# A nanobody against a Bacillota resolvase

The surface this nanobody covers is made of two helical stretches and their neighbouring loops, where charged side chains surround a few hydrophobic ones. It belongs to a resolvase from Bacillota, and the sequence used here may be just one domain of that protein.

Target sequence: MTKYGYARVSTASQSTKEQIQQLLENGVEKNIFSEKFTGTKRDRPKFNQLLDCLKPGDEIVVTELDRFARNTREALEIIEPLLDDNVTIKVLNLGTIENTSGE

Starting nanobody: QVQLVESGGGLVQAGGSLRLSCAASGSTFDYYSVGWYRQAPGKERELVAAISSSGRTEYADSVKGRFTISRDNAKNTVYLQMNSLKPEDTAVYYCNFNLGPLGYRPDGKYSYWGKGTPVTVSS

This is the structural model for those sequences.
């Protein structure tokens, strides 16, 4: 079981540092993928690399849900398949999303 | 939900080339791994080539050096370029989209299949 962190920022390096610090405080010391949001591109190369590393039982940690996806529809389309593979999603300002049938 | 449209199959002589396309609907295409599978009559469906969301590729040994998989995320499309075709490549070719690593479960709940495009290679 591996914990991965994901950070996505629009502009400020201070916002990036805050996200990374929160991830560190929650036990994500290595495996942090971060990328800059440009607003006009849908490319997320670091997020796609994180998806390539995932195995059942792994956990993805983000500070807020909107770091994970741009909108609710995209979030659901990504989250549901990950839950089906027993990947846990921890959103620091909300809580843990996991497959309840798998405990 | 993902909808898939396959094209590019047909009849070709041995040594010839074909390019298969698999176009997908939906805004989350970029996050999917995509595989091309084939099924000959009386055989099980087998993986031919796959490309991950980050662009990493894998090929069956039987097609290495002859087939190339690629993706164009701007067009929500995956391609399979098939060169130096042989009669044993004759099959129905299917594309499959799934969220996760290459070689994962093709019959999972979030696995989406095209209806297939037949390829026949004559000698």

Every structure here is modelled and every verdict on binding is predicted from the modelled interface, with nothing measured. Residues are numbered sequentially along each chain, not by an antibody scheme.

The binder faces the target mainly with its three loops, CDR1, CDR2 and CDR3. All changes are to the binder, and each candidate is compared with the reference, the best design up to that point. Changes carry forward only when a candidate becomes the new reference.

## CDR3 and the surface around target P81

Is Y110→T predicted to be favourable or unfavourable for binding? Unfavourable. In the reference, Y110 of CDR3 lies against target E80, P81 and D84. Threonine keeps a hydroxyl but gives up the broad ring, a good partner for proline. The candidate cannot be placed reliably on the target, so lost packing is only a plausible explanation.

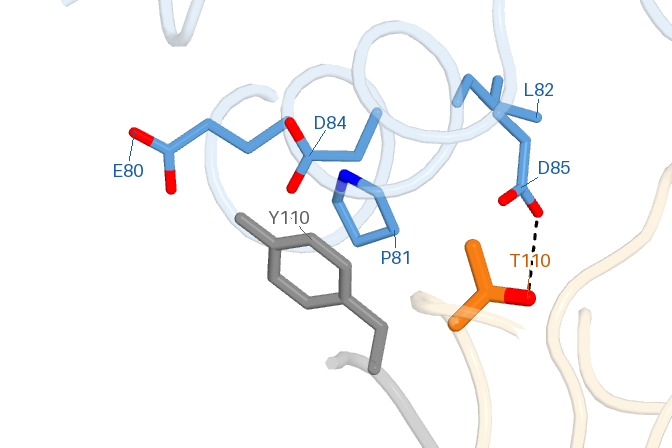
Y110→T beside target E80, P81 and D84, with the old side chain gray, the new one orange and target residues blue. Here and below, any dashes link polar atoms that lie close in one sampled model; only those that persist from model to model count as bonds in the text.

Is the P101→Y variant expected to bind worse than the reference? Yes, worse. Binder P101, in CDR3, rests on target L54, while the tyrosine version has no dependable pose. Proline offers a compact nonpolar surface and restricts the backbone, so tyrosine may both loosen the loop and crowd the site.

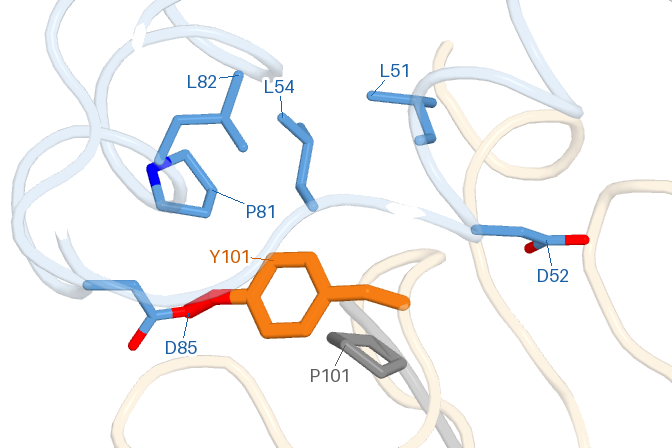
P101→Y among target L51, D52, L54 and L82.

Is S54→D a predicted upgrade over the reference? No, it's a downgrade. Binder S54, in CDR2, sits against target N48 and Q49 and hydrogen-bonds to target D52. Aspartate would bring a negative charge beside that carboxylate. Repulsion is a reasonable inference, though the candidate's placement is too uncertain to show it.

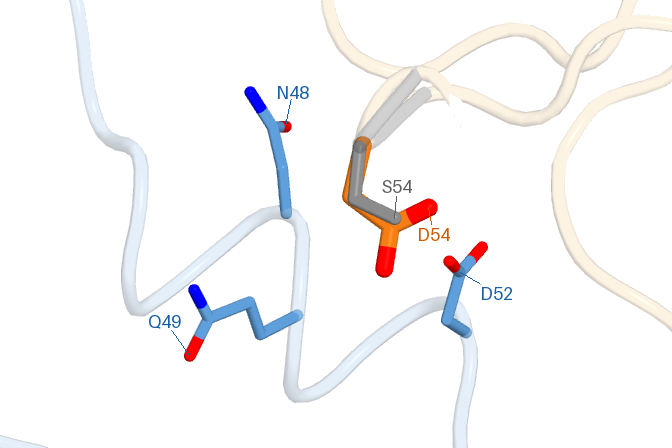
S54→D, laid onto the reference pose, near target N48, Q49 and D52.

Does S54→Y improve predicted binding, or is it a liability? It's a liability. Tyrosine has a hydroxyl too, but holds it much farther from the backbone. The ring may not fit where serine meets target N48, Q49 and D52, although no trustworthy pose emerges to confirm this.

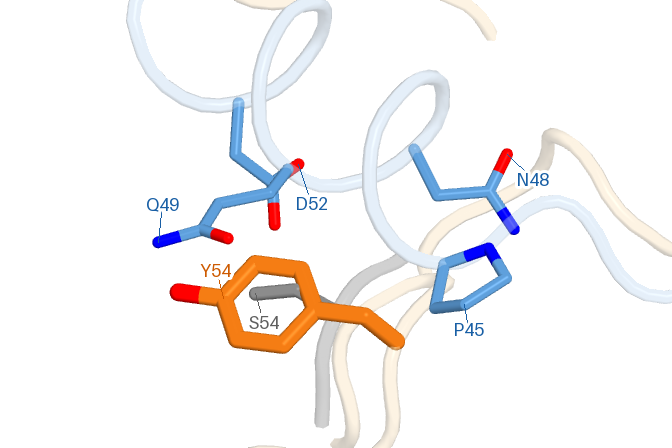
S54→Y with target P45, N48, Q49 and D52.

Is Y110→I favourable or unfavourable for modelled binding? Unfavourable. The ring that covers target E80, P81 and D84 is removed, and the new contacts cannot be read with confidence. Isoleucine and threonine both branch close to the backbone, so they may lack the reach this spot needs, whether polar or not.

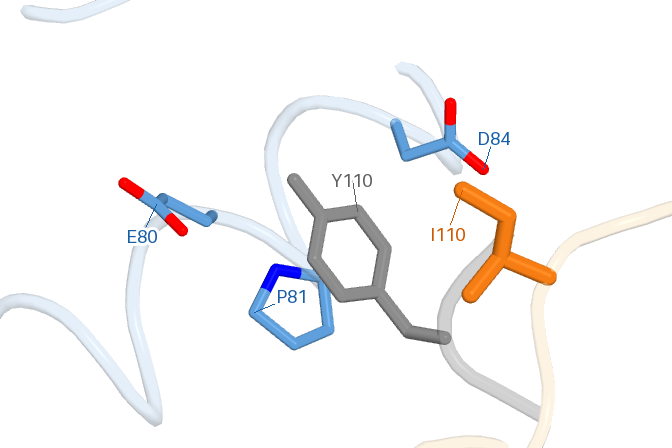
Y110→I, laid onto the reference pose, beside target E80, P81 and D84.

## The three loops across the target's helices

Is the Y31→W/S54→G/K109→M variant predicted to bind worse than the reference? Yes, worse. Binder Y31, in CDR1, hydrogen-bonds to target R44 and E74 and nestles among those residues and target F47, L51 and I78. Binder S54 bonds to target D52, while K109 of CDR3 only grazes target D84. Tryptophan is larger than tyrosine and lacks its hydroxyl, making it a natural suspect, but with three changes and no reliable pose the blame cannot be assigned.

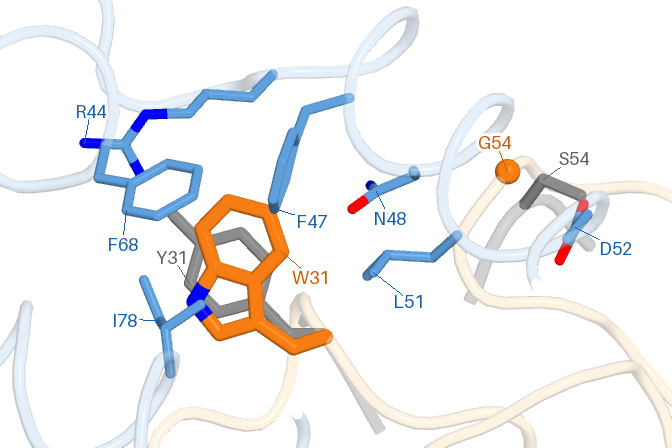
Y31→W/S54→G with target R44, F47, N48, L51, D52 and I78.

Is S54→G alone an upgrade in predicted binding? No, it's a sideways move, and the reference keeps serine. Glycine has no hydroxyl to offer target D52, which suggests that this hydrogen bond is not indispensable, although the pose is uncertain. The result also points toward Y31→W, K109→M or the combination as the source of the previous loss.

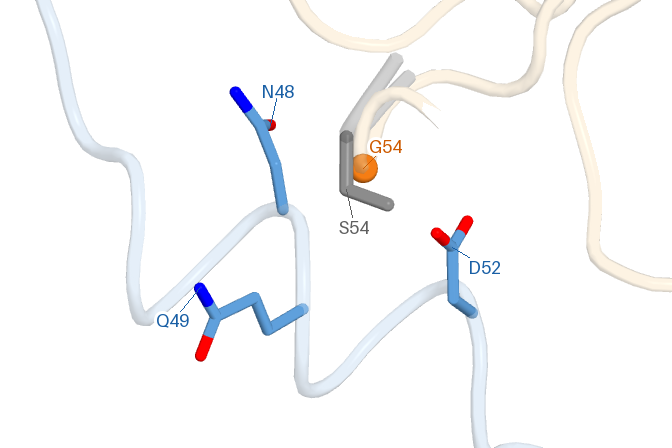
S54→G near target N48, Q49 and D52.

Does L99→I/Y104→L/Y110→K improve binding, or is it a liability? It improves predicted binding, and this candidate becomes the reference. All three changes lie in CDR3. Where L99 meets only target P81, I99 reaches target I78, P81 and L82, a hydrophobic patch suited to its branched side chain. Binder position 104 has no consistent contact before or after, and K110 merely brushes target D84 in place of the tyrosine's packing.

Elsewhere, binder Y31 stops packing against target E74, and binder S54 against target Q49. The wider contact at position 99 may outweigh these losses, but none of the changes is isolated.

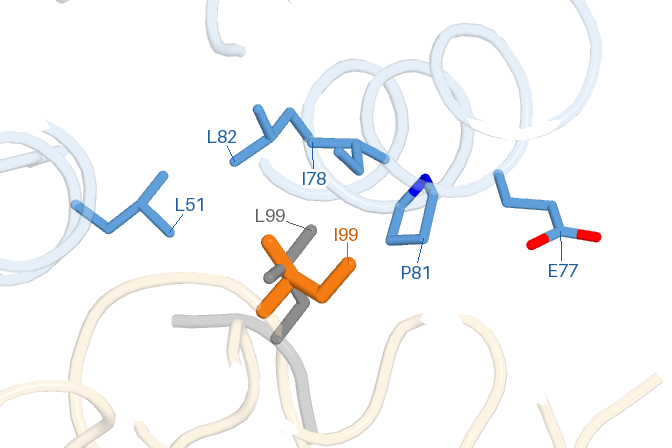
L99→I beside target I78, P81 and L82.

Is S54→A computed to be favourable or unfavourable for binding? Unfavourable. Serine touches target N48 and hydrogen-bonds to target D52, whereas alanine touches target N48 and Q49 and cannot form that bond. The missing bond may contribute, but glycine also lacks it and comes out level with the earlier reference, so the contacts are not a full explanation.

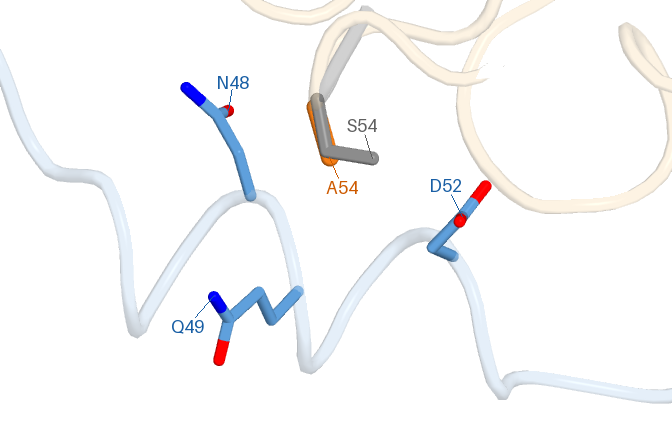
S54→A with target N48, Q49 and D52.

Is the S54→Q/I99→V/G100→S variant expected to bind worse than the reference? Yes, far worse. Glutamine lengthens the CDR2 side chain beside target N48 and D52. In CDR3, valine shortens the one covering target I78, P81 and L82, and serine adds a side chain where glycine skims target L51. Any of these could disturb the fit, and there is no convincing pose to help separate them.

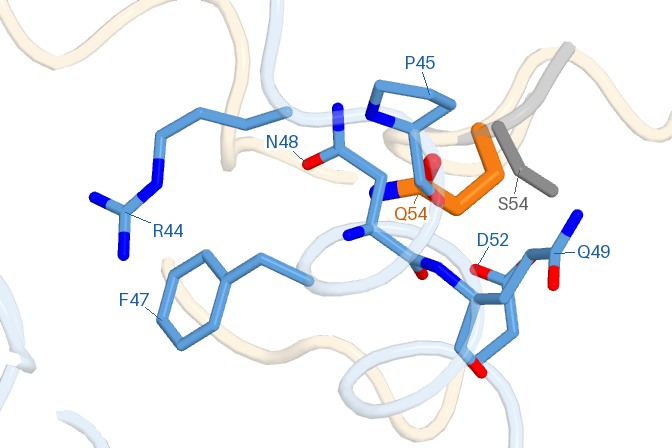
S54→Q, laid onto the reference pose, near target N48, Q49 and D52.

## CDR1 and the loop around target R42

Is D30→Q a predicted upgrade over the reference? Yes, it's an upgrade, and Q30 joins the reference. D30 of CDR1 forms a salt bridge with target R42 in the starting design, but by now makes only glancing contact with target R42 and N48. Glutamine lightly touches these as well as target D43 and R44. A longer, neutral amide may suit a loop that carries both charges, though such faint contacts explain little.

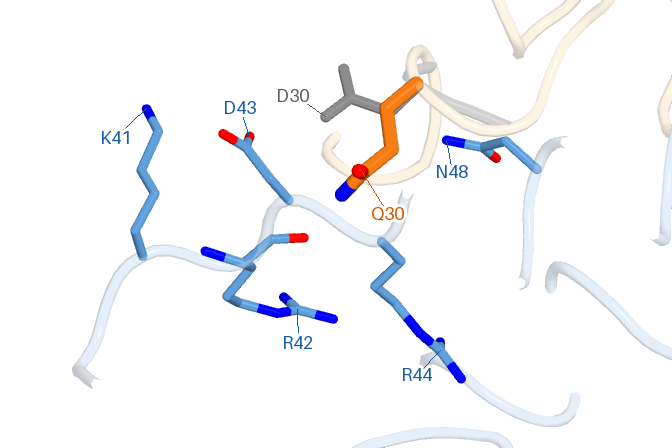
D30→Q beside target R42, D43, R44 and N48.

## CDR3 beside target L82 and D85

Does I99→T improve modelled binding, or is it a liability? It's a severe liability. In the current reference, binder I99 presses on target P81 and L82, while the threonine candidate finds no reliable placement. Threonine branches like isoleucine but is shorter and polar, so the result suggests that this patch calls for hydrophobic bulk.

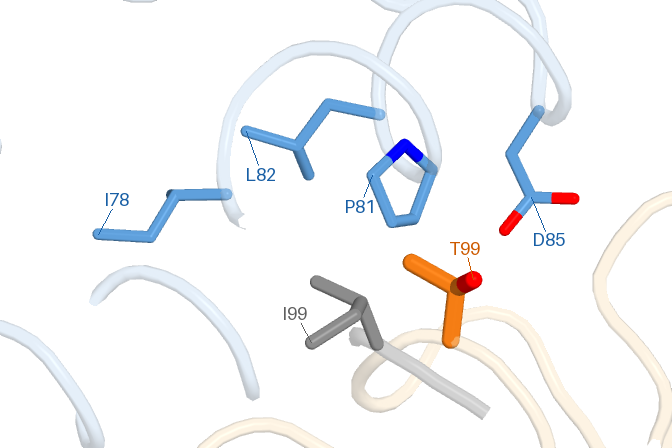
I99→T with target I78, P81, L82 and D85.

Is N98→R predicted to be favourable or unfavourable for binding? Favourable, and this candidate becomes the reference. The hydrogen bond from binder N98 to target D85 gives way to a salt bridge, with arginine's positive charge complementing the carboxylate.

Contacts also shift farther away. Binder T28 gains a hydrogen bond to target E77, and binder Q30 bonds to the backbone of target R42 and R44. Packing is lost between binder S54 and target N48, and between binder L104 and target L54 and K55, which it touches in the preceding reference. The gain belongs to this single change, but may reflect these shifts as well as the charge pair.

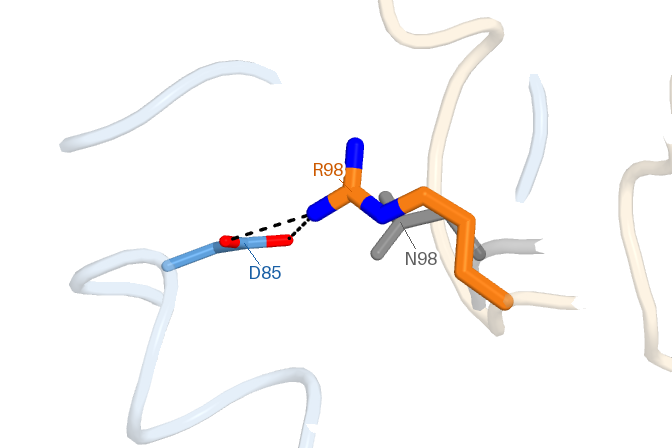
N98→R with target D85.

Is the G100→Y variant computed to bind worse than the reference? Yes, far worse. Binder G100 hardly meets target L51, whereas tyrosine lies against target L82, and binder K110 gains a salt bridge with target D84. However, binder Y32 loses its hydrogen bond to target E77, and binder P101 comes off target L54. The ring probably makes room for itself by displacing the loops, so a new contact can come at a net cost.

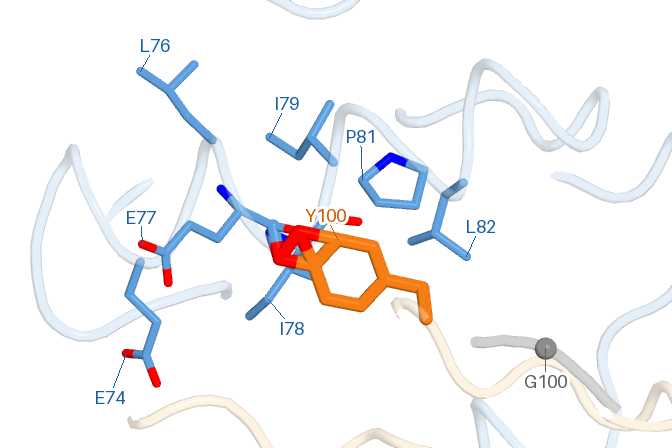
G100→Y, with the old binder laid onto the new pose, near target E77, I78, P81 and L82.

## Around target D52 and the edges of the interface

Is V34→K/S54→A/R105→N an upgrade in predicted binding? Yes, it's an upgrade, and all three changes enter the reference. Neither position 34 in CDR1 nor position 105 in CDR3 holds a steady contact on either side of this comparison. Binder A54 keeps the packing against target Q49 and rests on target D52 instead of hydrogen-bonding to it. Target E77 changes partners, losing its hydrogen bond with binder T28 while gaining one with binder Y112 and a salt bridge with binder K110.

S54→A alone is unfavourable in an earlier reference, so alanine cannot simply take the credit. The other changes may act indirectly, perhaps by altering how the loops sit.

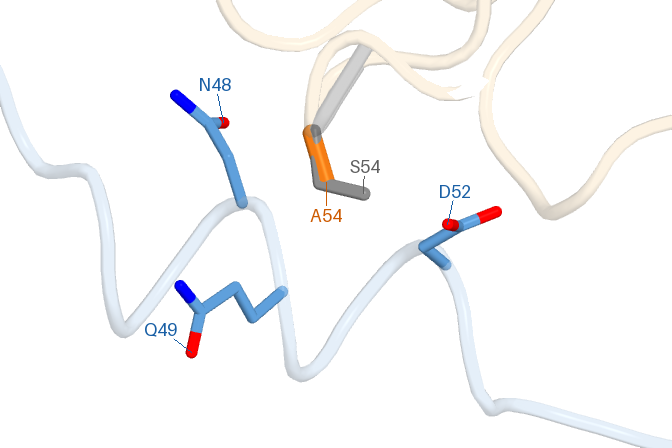
S54→A beside target N48, Q49 and D52.

Does Q30→D/L102→I/D107→L improve predicted binding, or is it a liability? Neither; it looks neutral, and the reference stands. Binder Q30 hydrogen-bonds to target N48 and the backbone of target R42 and R44, and aspartate trades these bonds for a salt bridge with R42. In CDR3, I102 loses leucine's faint touch on target D52, position 107 remains without a regular partner, and Y112 gains packing against target E77. Since glutamine beats aspartate when changed alone, gains and losses may be cancelling here.

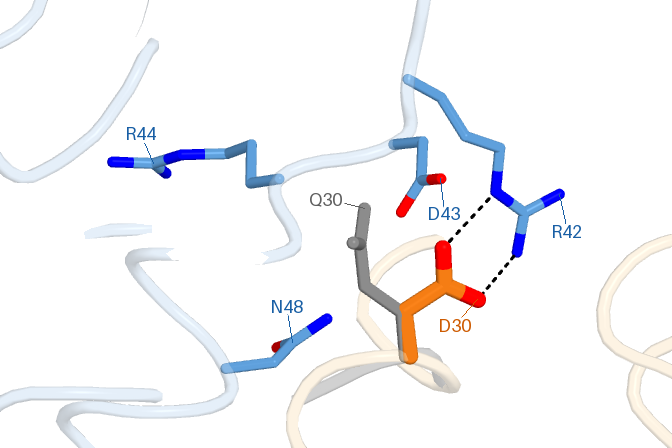
Q30→D with target R42, D43, R44 and N48.

## CDR3 between the target's helices

Is G100→R expected to be favourable or unfavourable for binding? Unfavourable. Replacing a glycine that only skims target L51, arginine forms a salt bridge with target D85, but binder R98 loses its own bridge to that residue. The arginines appear to compete for the same carboxylate. As with tyrosine, a large side chain here gains its contact at a neighbour's expense.

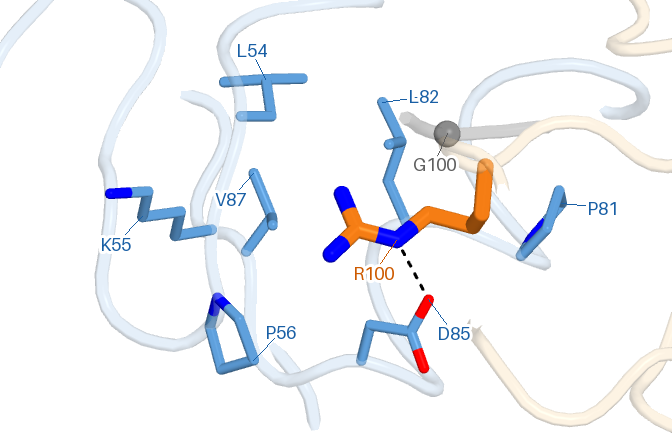
G100→R among target L54, P81, L82 and D85.

Is the I99→M variant predicted to bind worse than the reference? Yes, worse. Methionine keeps isoleucine's contacts with target P81 and L82 and adds target I78. Yet target E77 loses its salt bridge with binder K110 and its hydrogen bond with binder Y112, regaining only the bond with binder T28. The longer, more flexible side chain may shift CDR3, which suggests that shape matters here along with hydrophobicity.

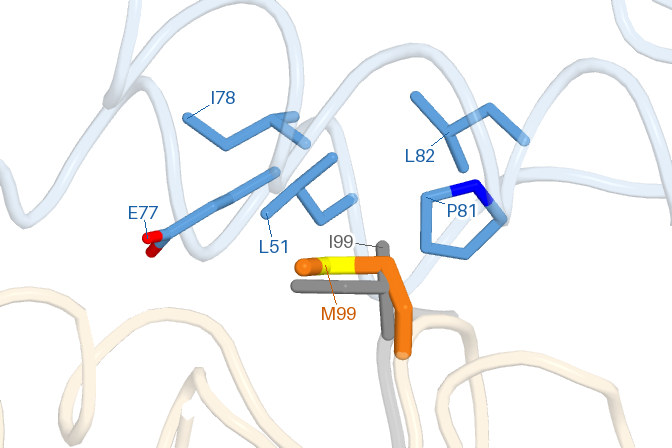
I99→M beside target E77, I78, P81 and L82.

Is L102→Q an upgrade in modelled binding? No, it's a downgrade. Binder L102 just brushes target D52, and glutamine makes no lasting contact, so the contacts do not account for the loss. Leucine might help hold the shape of CDR3.

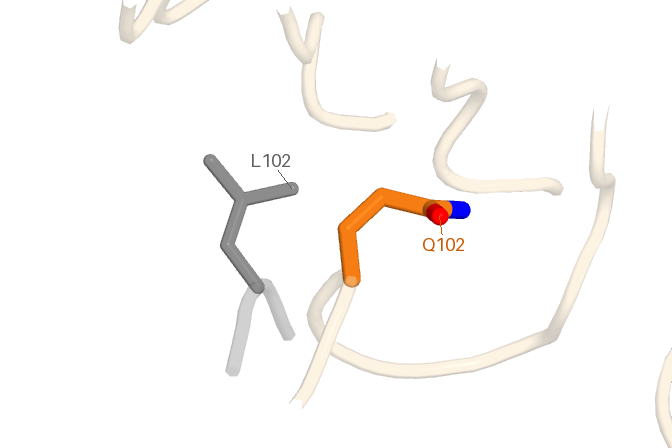
L102→Q, with no target residue close enough to be drawn.

## The whole interface

The best design overall is the reference established by V34→K/S54→A/R105→N, which also carries L99→I/Y104→L/Y110→K, D30→Q and N98→R. It is predicted to bind far better than the starting nanobody, with moderate confidence in its modelled interface.

Final nanobody: QVQLVESGGGLVQAGGSLRLSCAASGSTFQYYSKGWYRQAPGKERELVAAISSAGRTEYADSVKGRFTISRDNAKNTVYLQMNSLKPEDTAVYYCNFRIGPLGLNPDGKKSYWGKGTPVTVSS

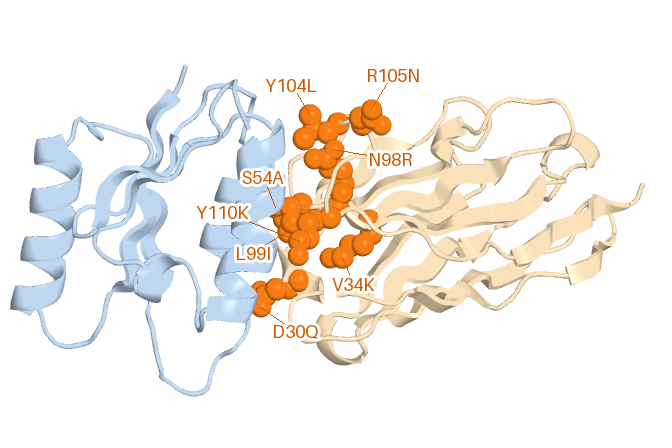
The whole final complex, with the target pale blue, the binder pale orange and side chains that differ from the start as orange spheres.

## What this surface wants from a binder

In CDR3, the predictions favour a hydrophobic contact flanked by positive charges. Isoleucine at binder position 99 covers target P81 and L82, doing better than methionine and far better than threonine. Binder R98 pairs with target D85, glycine suits position 100, and binder P101 rests on target D52 and L54. Position 110 seems to need reach: in the best design its lysine lies against target P81 and pairs with target E77 and E80, though that change is never tested alone. Binder Y112 also hydrogen-bonds to target E77.

In CDR1, they favour glutamine at position 30, where an amide can bond to the backbone of the target's loop. The best design retains Y31 against target F47, L51 and I78, with hydrogen bonds to target R44 and E74, while binder T28 and Y32 meet target E77. In CDR2, binder S52 and R56 engage target D52, and binder S53 engages target N48. Position 54 appears best kept small, with the choice of residue depending on the rest of the design.

The predictions argue against aspartate or tyrosine at binder position 54, a polar side chain at 99, bulk at 100 or 101, glutamine at 102, and short branched residues at 110. They also favour judging each new contact by what happens to its neighbours, since an added salt bridge or packing contact can displace others already in place.